A patch that mixes exposed hydrophobic side chains with charges and loop backbone poses a chemical problem: a binder must cover the nonpolar parts while replacing the water it strips from the polar ones. The target here, a polymerase beta nucleotidyltransferase domain-containing protein from Bacteroidales, presented such a patch. The effects on binding described below were inferred from computed models of the complex, and neither structures nor outcomes were measured.

The target sequence was: MNSILWDKYGLSVANGKRITDILSQFAEVREAILFGSRAKGNYKPGSDVDLAVKGPISKDVLSALLTAFEDSILPYFFDVVIYEHITNKALKEHIDRVGISIYKPFITFS

The starting design, an 85-residue helical minibinder, was: SEEEEIRQLAEYLEEHPDAFFDMLLRLVERFRNAGPKMRRIRGRRIERFLRRLSKLVEERGGELWEEVAERAERARAVFEAAKAQ

Co-folded model of the target and the binder:
Amino acid sequence: MNSILWDKYGLSVANGKRITDILSQFAEVREAILFGSRAKGNYKPGSDVDLAVKGPISKDVLSALLTAFEDSILPYFFDVVIYEHITNKALKEHIDRVGISIYKPFITFS
Amino acid sequence: SEEEEIRQLAEYLEEHPDAFFDMLLRLVERFRNAGPKMRRIRGRRIERFLRRLSKLVEERGGELWEEVAERAERARAVFEAAKAQ
């Protein structure tokens, strides 16, 4: 489950874990999908980290999540959208086609 | 912890120093263009990066870290000028 090949998306393992640790602070986030240039593989080292988050996420929760990324020492800009709120069909189709699930805490294998 | 954050920043700078400073200068530009709430938030993030850079270069020597120190000093100057505007 934590077998994400972070380096494939231009992220270190340590920074990838910090991203998922931040996401884990918010129970409303049921899944996070990496999209954009990092998911497509045509990123540069400084490319944004584009995330679509799934779940019963309010605007207040989204604001708190963005603040948490801002309070970290992650050296990236984060663009975060709530998947269920996307009205742009081309964006939603892009995410569905190329998106990489990087965080889904409720998949349990015991 | 602050020590783990500094270590992770050092690892990034060892691989991608140009990308880091490009990001930091972009963040200063976003700070300059922000309204009051976002200006405060972005200013705090910039200050945190600059303080971590300062501690990092105090603990490290060599050609890379001397260059990082020089670039960090320049980034600080750009940020202080932006704060005055």
């Amino acid at each position: 489950m934590n077998s994400i090949l972070w380096d494939k998306y231009g992220l270190s393992v340590a920074n990838g874990k910090r991203i998922t640790d931040i996401l884990s602070q918010f129970a409303e986030v049921r899944e996070a999908i990496l999209f954009g240039s990092r998911a497509k593989g045509n990123y540069k080292p400084g490319s944004d980290v584009d995330l679509a988050v799934k779940g019963p996420i309010s605007k207040d929760v989204l604001s708190a999540l963005l603040t948490a990324f801002e309070d970290s020492i992650l050296p990236y800009f984060f663009d975060v959208v709530i998947y269920e709120h996307i009205t742009n069909k081309a964006l939603k189709e892009h995410i569905d086609r190329v998106g990489i699930s990087i965080y889904k805490p409720f998949i349990t294998f015991s | 912890s602050e020590e783990e954050e500094i270590r992770q920043l050092a690892e990034y700078l060892e691989e991608h120093p140009d990308a880091f400073f490009d990001m930091l200068l972009r963040l200063v530009e976003r700070f300059r263009n922000a309204g009051p709430k976002m200006r405060r938030i972005r200013g705090r993030r910039i200050e945190r990066f600059l303080r971590r850079l300062s501690k990092l270069v105090e603990e490290r020597g060599g050609e890379l870290w001397e260059e990082v120190a020089e670039r960090a000093e320049r980034a600080r100057a750009v940020f202080e000028a932006a704060k005055a505007q």

The site centred on a target loop bearing Ile73, Pro75, Tyr76 and Phe77, next to the acidic Glu70 and Asp71. The binder's first helix reached target Ala14, Arg18, Ile73 and Pro75, its second covered Pro75 and Phe77, and its third ran past the acidic pair to Ile73. A script chose the edits, all in the binder, and each candidate was built on and compared with the best design so far.

The first candidate changed glutamate 5 to aspartate, glutamine 8 to arginine and methionine 23 to tyrosine. The predicted effect was negative. Asp5 gained a salt bridge to target Arg18, and Tyr23 added target Tyr76 to the methionine's contacts with Pro75 and Phe77. However, Arg8 replaced a hydrogen bond to Arg18 with a nearby like charge, and binder Arg45 lost its links to target Glu70 and the Tyr76 backbone. Repulsion may have contributed, though no edit could be blamed alone.

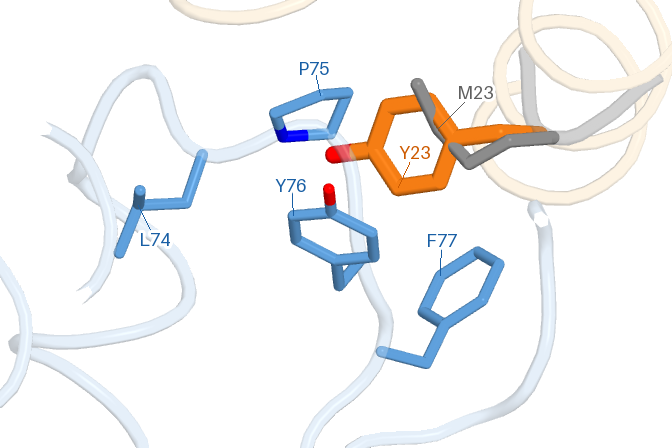
Methionine 23 to tyrosine beside target Pro75, Tyr76 and Phe77, with the old side chain gray, the new one orange and target residues blue. Only one of the repeated predictions is pictured each time, with dashes for its possible hydrogen bonds; the text goes by what most predictions agree on, which may be fewer bonds.

Changing arginine 45 to phenylalanine brought a large predicted loss. The arginine had formed a salt bridge with target Glu70 and hydrogen bonds to the backbone of Leu74 and Tyr76. A phenyl ring can supply neither, which probably explains why the complex could no longer be modelled reliably.

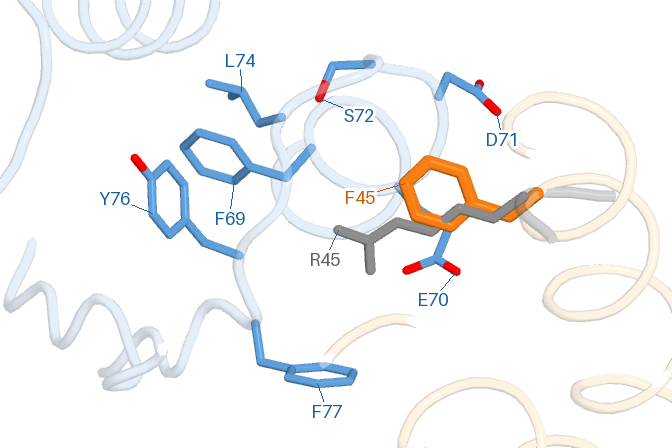
Arginine 45 to phenylalanine, overlaid on the earlier pose near target Glu70, Leu74 and Tyr76.

With phenylalanine 49 changed to leucine, the modelled interaction became much weaker. The ring had rested against target Ile73, and no dependable binding arrangement emerged without it. Since leucine is also hydrophobic, the result suggested that the reach or flat face of the ring mattered.

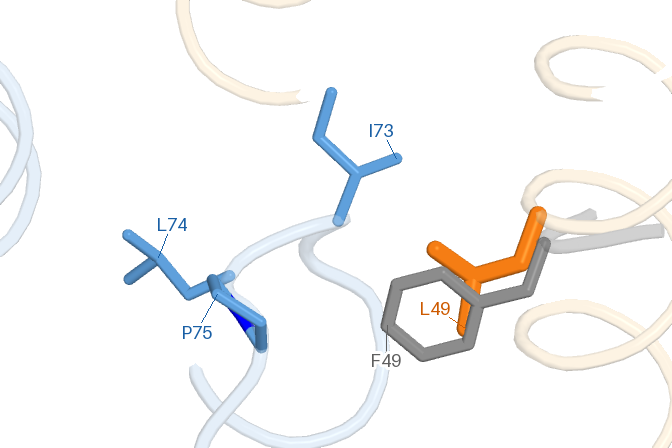
Phenylalanine 49 to leucine beside target Ile73, Leu74 and Pro75.

The next candidate combined glutamine 8 to lysine, leucine 27 to phenylalanine and arginine 42 to glutamine. Its predicted effect was strongly negative. Gln8 had hydrogen-bonded to target Arg18, Leu27 had lain against Phe77, and Arg42 had grazed Glu70. Like charge near Arg18 or crowding at Phe77 could have been responsible, but the model was too uncertain to say.

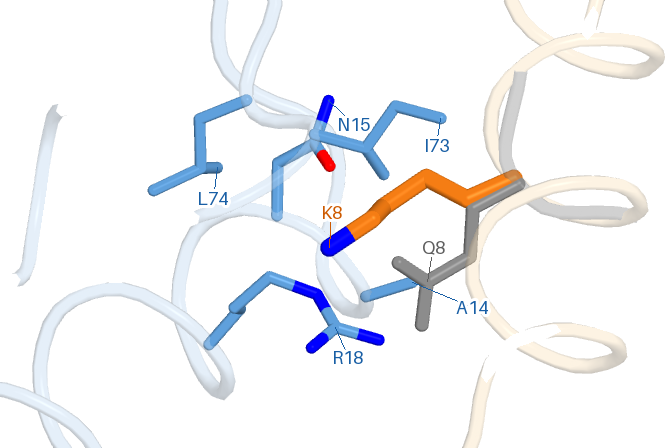
Glutamine 8 to lysine, overlaid on the earlier pose near target Ala14, Asn15 and Arg18.

Tyrosine 12 to valine, together with methionine 23 to isoleucine, gave a large predicted loss. Both original side chains had covered target Pro75, with Tyr12 also reaching Tyr76 and Met23 reaching Phe77. The replacements were shorter and beta-branched, so they may have fallen short of this surface, although the new placement was unreliable.

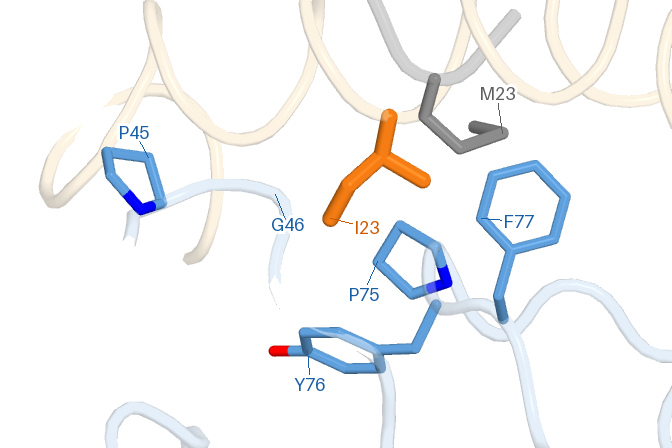
Methionine 23 to isoleucine near target Pro75, Tyr76 and Phe77.

Methionine 23 to tyrosine, paired with phenylalanine 49 to tyrosine, gave a predicted gain. Tyr23 spread across target Pro75, Tyr76 and Phe77, while Tyr49 kept an aromatic ring and hydrogen-bonded to the Ile73 backbone. Nearby, binder Arg45 settled against target Ser72 and Ile73, and binder Arg30 paired with Glu70, while some contacts lapsed, including the salt bridge from binder Arg44 to Asp71. Broader coverage and a satisfied backbone group were both plausible causes. Both edits were carried forward.

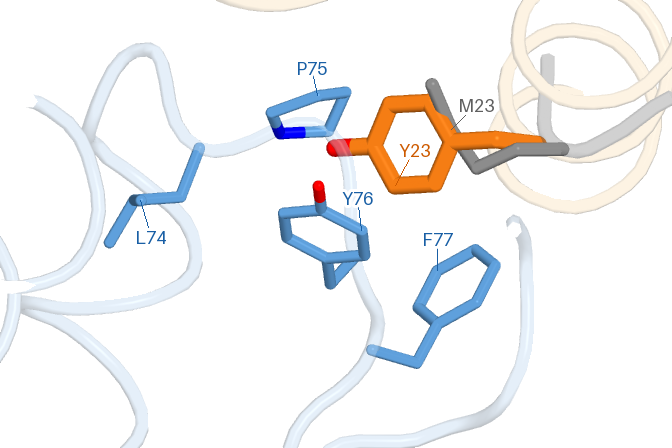
Methionine 23 to tyrosine against target Leu74, Pro75, Tyr76 and Phe77.

When arginine 45 was changed to lysine, the modelled interaction grew much stronger. The arginine had by then been hydrogen-bonding to the backbone of target Ser72 and Ile73. Lysine instead engaged the backbone of Glu70, Ser72 and Leu74, and binder Arg44 recovered its salt bridge to Asp71. Carbonyl oxygens at the end of a helix attract positive charge, and a compact ammonium group apparently fitted among them better than a flat guanidinium. This became the best design so far.

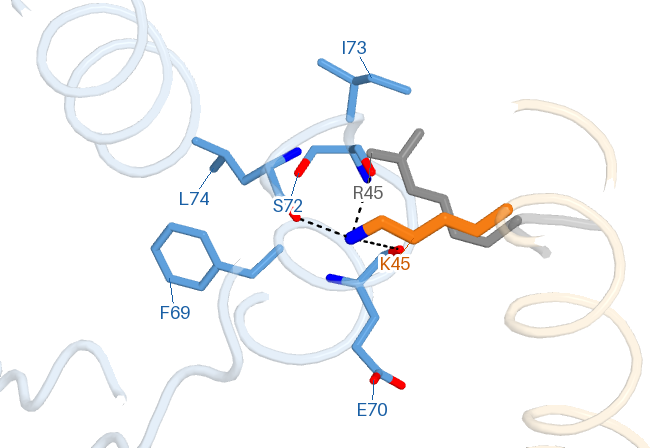
Arginine 45 to lysine among target Glu70, Ser72, Ile73 and Leu74.

Leucine 27 to tyrosine and lysine 45 to glutamate together produced a large predicted loss. No trustworthy complex was obtained. Glutamate could not donate the lysine's hydrogen bonds and would have brought negative charge toward the target's carbonyl oxygens. That was a likely cause, though the bulkier residue beside target Phe77 may have added to it.

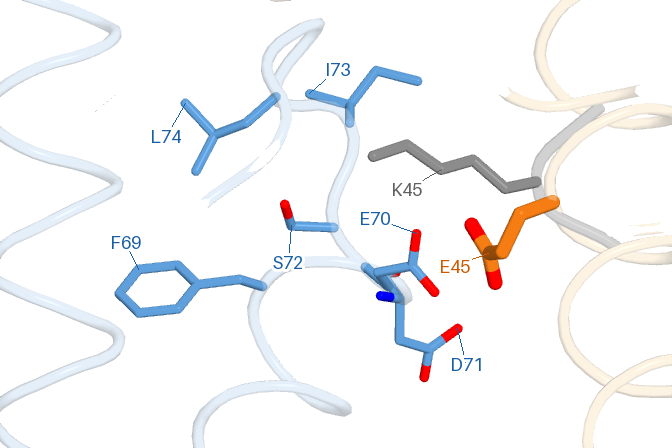
Lysine 45 to glutamate, overlaid on the earlier pose near target Glu70, Ser72 and Leu74.

For leucine 27 to histidine with lysine 37 to aspartate, the predicted effect was strongly negative. His27 still met target Phe77, and Asp37 gave up only a marginal contact with Thr67. These contacts did not explain so large a change, although histidine is a more polar partner for a phenyl ring than leucine.

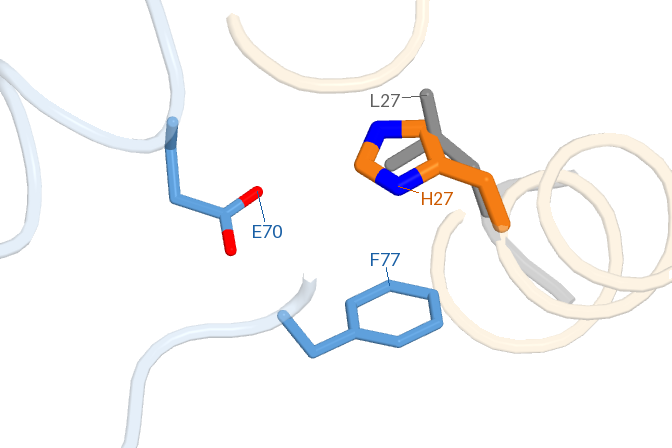
Leucine 27 to histidine near target Glu70 and Phe77.

Another candidate changed glutamine 8 to phenylalanine, arginine 26 to methionine and lysine 45 to proline. The modelled interaction weakened greatly. The original residues had engaged target Arg18, Phe77 and the loop backbone, respectively, and the new binder could not be placed with confidence. Proline was the chief suspect, since it removed the ammonium group and tends to break helices, but it was not tested alone.

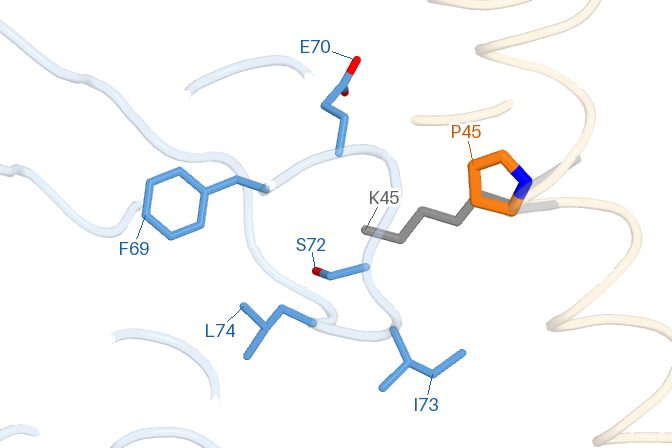
Lysine 45 to proline, overlaid on the earlier pose near target Glu70, Ser72 and Leu74.

Tyrosine 23 to phenylalanine with lysine 37 to serine left predicted binding about the same. Phe23 covered target Pro75, Tyr76 and Phe77 just as tyrosine had, suggesting that the hydroxyl was dispensable. Ser37 lost the faint contact with Thr67, while binder Lys45 added a hydrogen bond to the target's Phe69 backbone. Neither edit was retained.

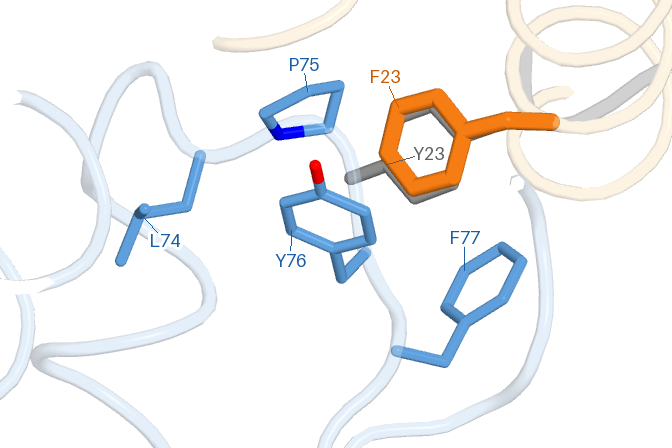
Tyrosine 23 to phenylalanine beside target Pro75, Tyr76 and Phe77.

A single edit, tyrosine 12 to isoleucine, resulted in a predicted loss. Both residues touched target Pro75, so the contacts alone gave no explanation. A short, branched side chain may have covered the proline less fully, in keeping with the earlier candidate containing valine here.

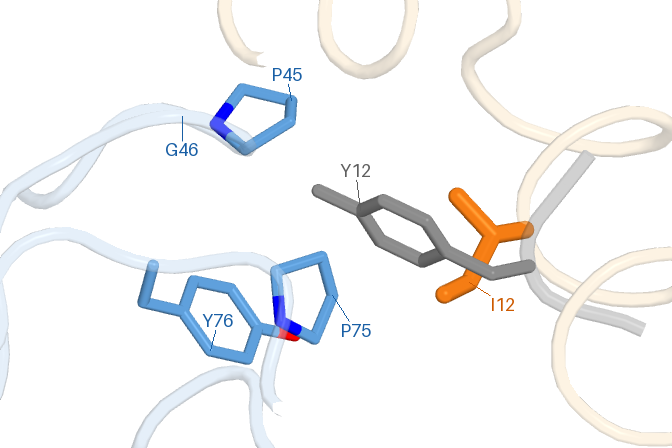
Tyrosine 12 to isoleucine near target Pro45, Pro75 and Tyr76.

Tyrosine 23 to phenylalanine was then combined with glutamate 47 to arginine and arginine 52 to tyrosine. The predicted effect was positive. Phe23 preserved the existing contacts, and position 47 made no lasting contact with the target in either form. Tyr52 lay against target Ile73, which the arginine had by then only brushed. Better burial of Ile73 was the simplest reading, though an indirect effect of the charge reversal at 47 remained possible. All three edits passed into the best design so far.

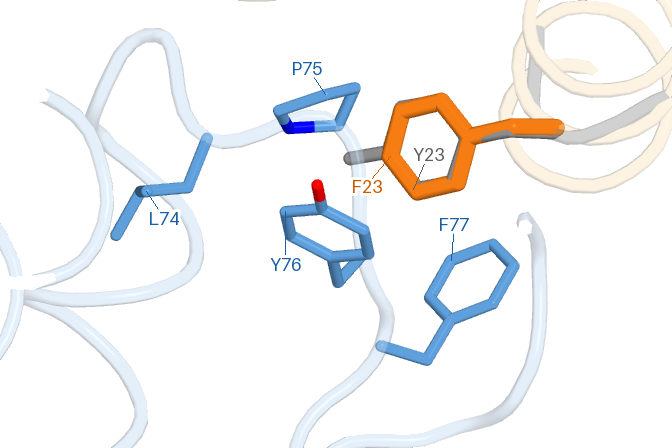
Tyrosine 23 to phenylalanine facing target Leu74, Pro75, Tyr76 and Phe77.

A large predicted loss followed the edit of phenylalanine 23 to proline. The ring had spanned target Pro75, Tyr76 and Phe77, and the model gave no reliable complex in its absence. Proline probably both uncovered this surface and distorted the binder's second helix.

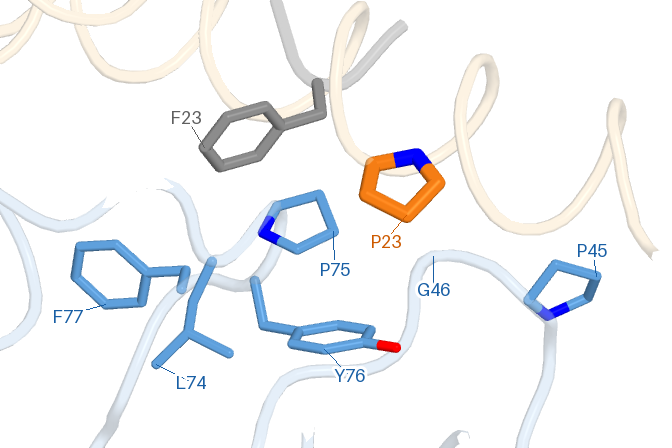
Phenylalanine 23 to proline near target Pro75, Tyr76 and Phe77.

Glutamine 8 to glutamate, tyrosine 12 to arginine and arginine 48 to histidine together had no clear predicted effect. Glu8 formed a salt bridge with target Arg18. The long Arg12 still covered Pro75 and added hydrogen bonds to Tyr76 and the Pro45 backbone, while binder Arg26 paired with target Asp48. His48 in the binder, however, lost the arginine's hydrogen bonds to the backbone of target Asp71 and Ser72. Gains and losses may have cancelled, and the edits were not kept.

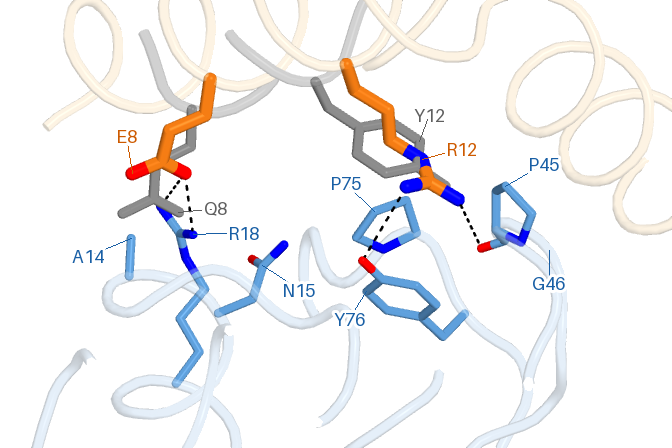
Tyrosine 12 to arginine and glutamine 8 to glutamate near target Arg18, Pro45, Pro75 and Tyr76.

The modelled interaction was essentially unchanged by arginine 42 to asparagine with arginine 48 to tyrosine. Asn42 reduced a salt bridge with target Glu70 to a hydrogen bond, and Tyr48 traded the backbone hydrogen bonds for a glancing contact with Ile73. Salt bridges from binder Arg26 and Arg30 to target Asp48 and Glu70, respectively, may have compensated. The best design so far stayed as it was.

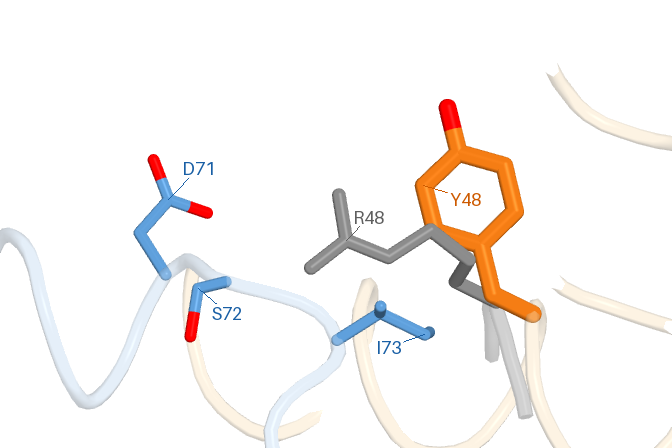
Arginine 48 to tyrosine beside target Asp71, Ser72 and Ile73.

Changing leucine 27 to lysine made the modelled interaction weaker. Lys27 kept contact with target Phe77 and gained a salt bridge to Glu70, and binder Lys45 added a hydrogen bond to the Phe69 backbone. These additions presumably did not repay the loss of leucine's nonpolar fit. Every candidate that replaced this leucine had fared worse, although only this one isolated the position.

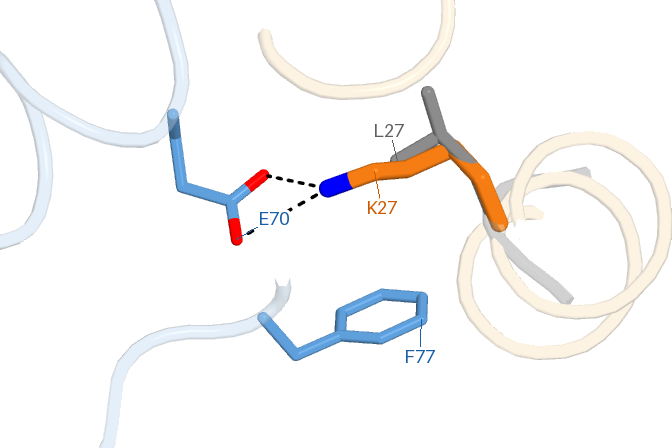
Leucine 27 to lysine near target Glu70 and Phe77.

The best design overall was the candidate that introduced Tyr52. It differed from the start at Phe23, Lys45, Arg47, Tyr49 and Tyr52, and showed a large predicted gain over it, with a confidently modelled interface.

Its sequence was: SEEEEIRQLAEYLEEHPDAFFDFLLRLVERFRNAGPKMRRIRGRKIRRYLRYLSKLVEERGGELWEEVAERAERARAVFEAAKAQ

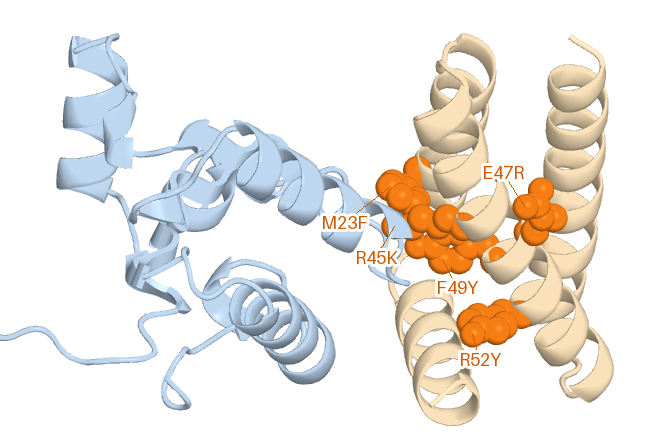
The final complex, with the target pale blue, the binder pale orange and side chains that differ from the start as orange spheres.

The predictions favored, most clearly, a lysine at binder position 45, donating hydrogen bonds to the backbone of target Glu70, Ser72 and Leu74. Around it they favored hydrophobic cover: an aromatic ring at 23 over target Pro75, Tyr76 and Phe77, leucine at 27 against Phe77, and a long side chain at 12 over Pro75. Target Ile73 was best served by aromatic residues at 49 and probably 52, with Tyr49 also bonding to the loop backbone. At the rim, glutamine or glutamate at 8 suited target Arg18, and the arginines at 42 and 48 appeared replaceable.

The predictions disfavored phenylalanine at 45, leucine at 49, isoleucine at 12, lysine at 27 and proline at 23. On the weaker evidence of combined edits, they also argued against an acid or proline at 45, larger rings at 27 and positive charge facing target Arg18. An added salt bridge did not by itself ensure a predicted gain.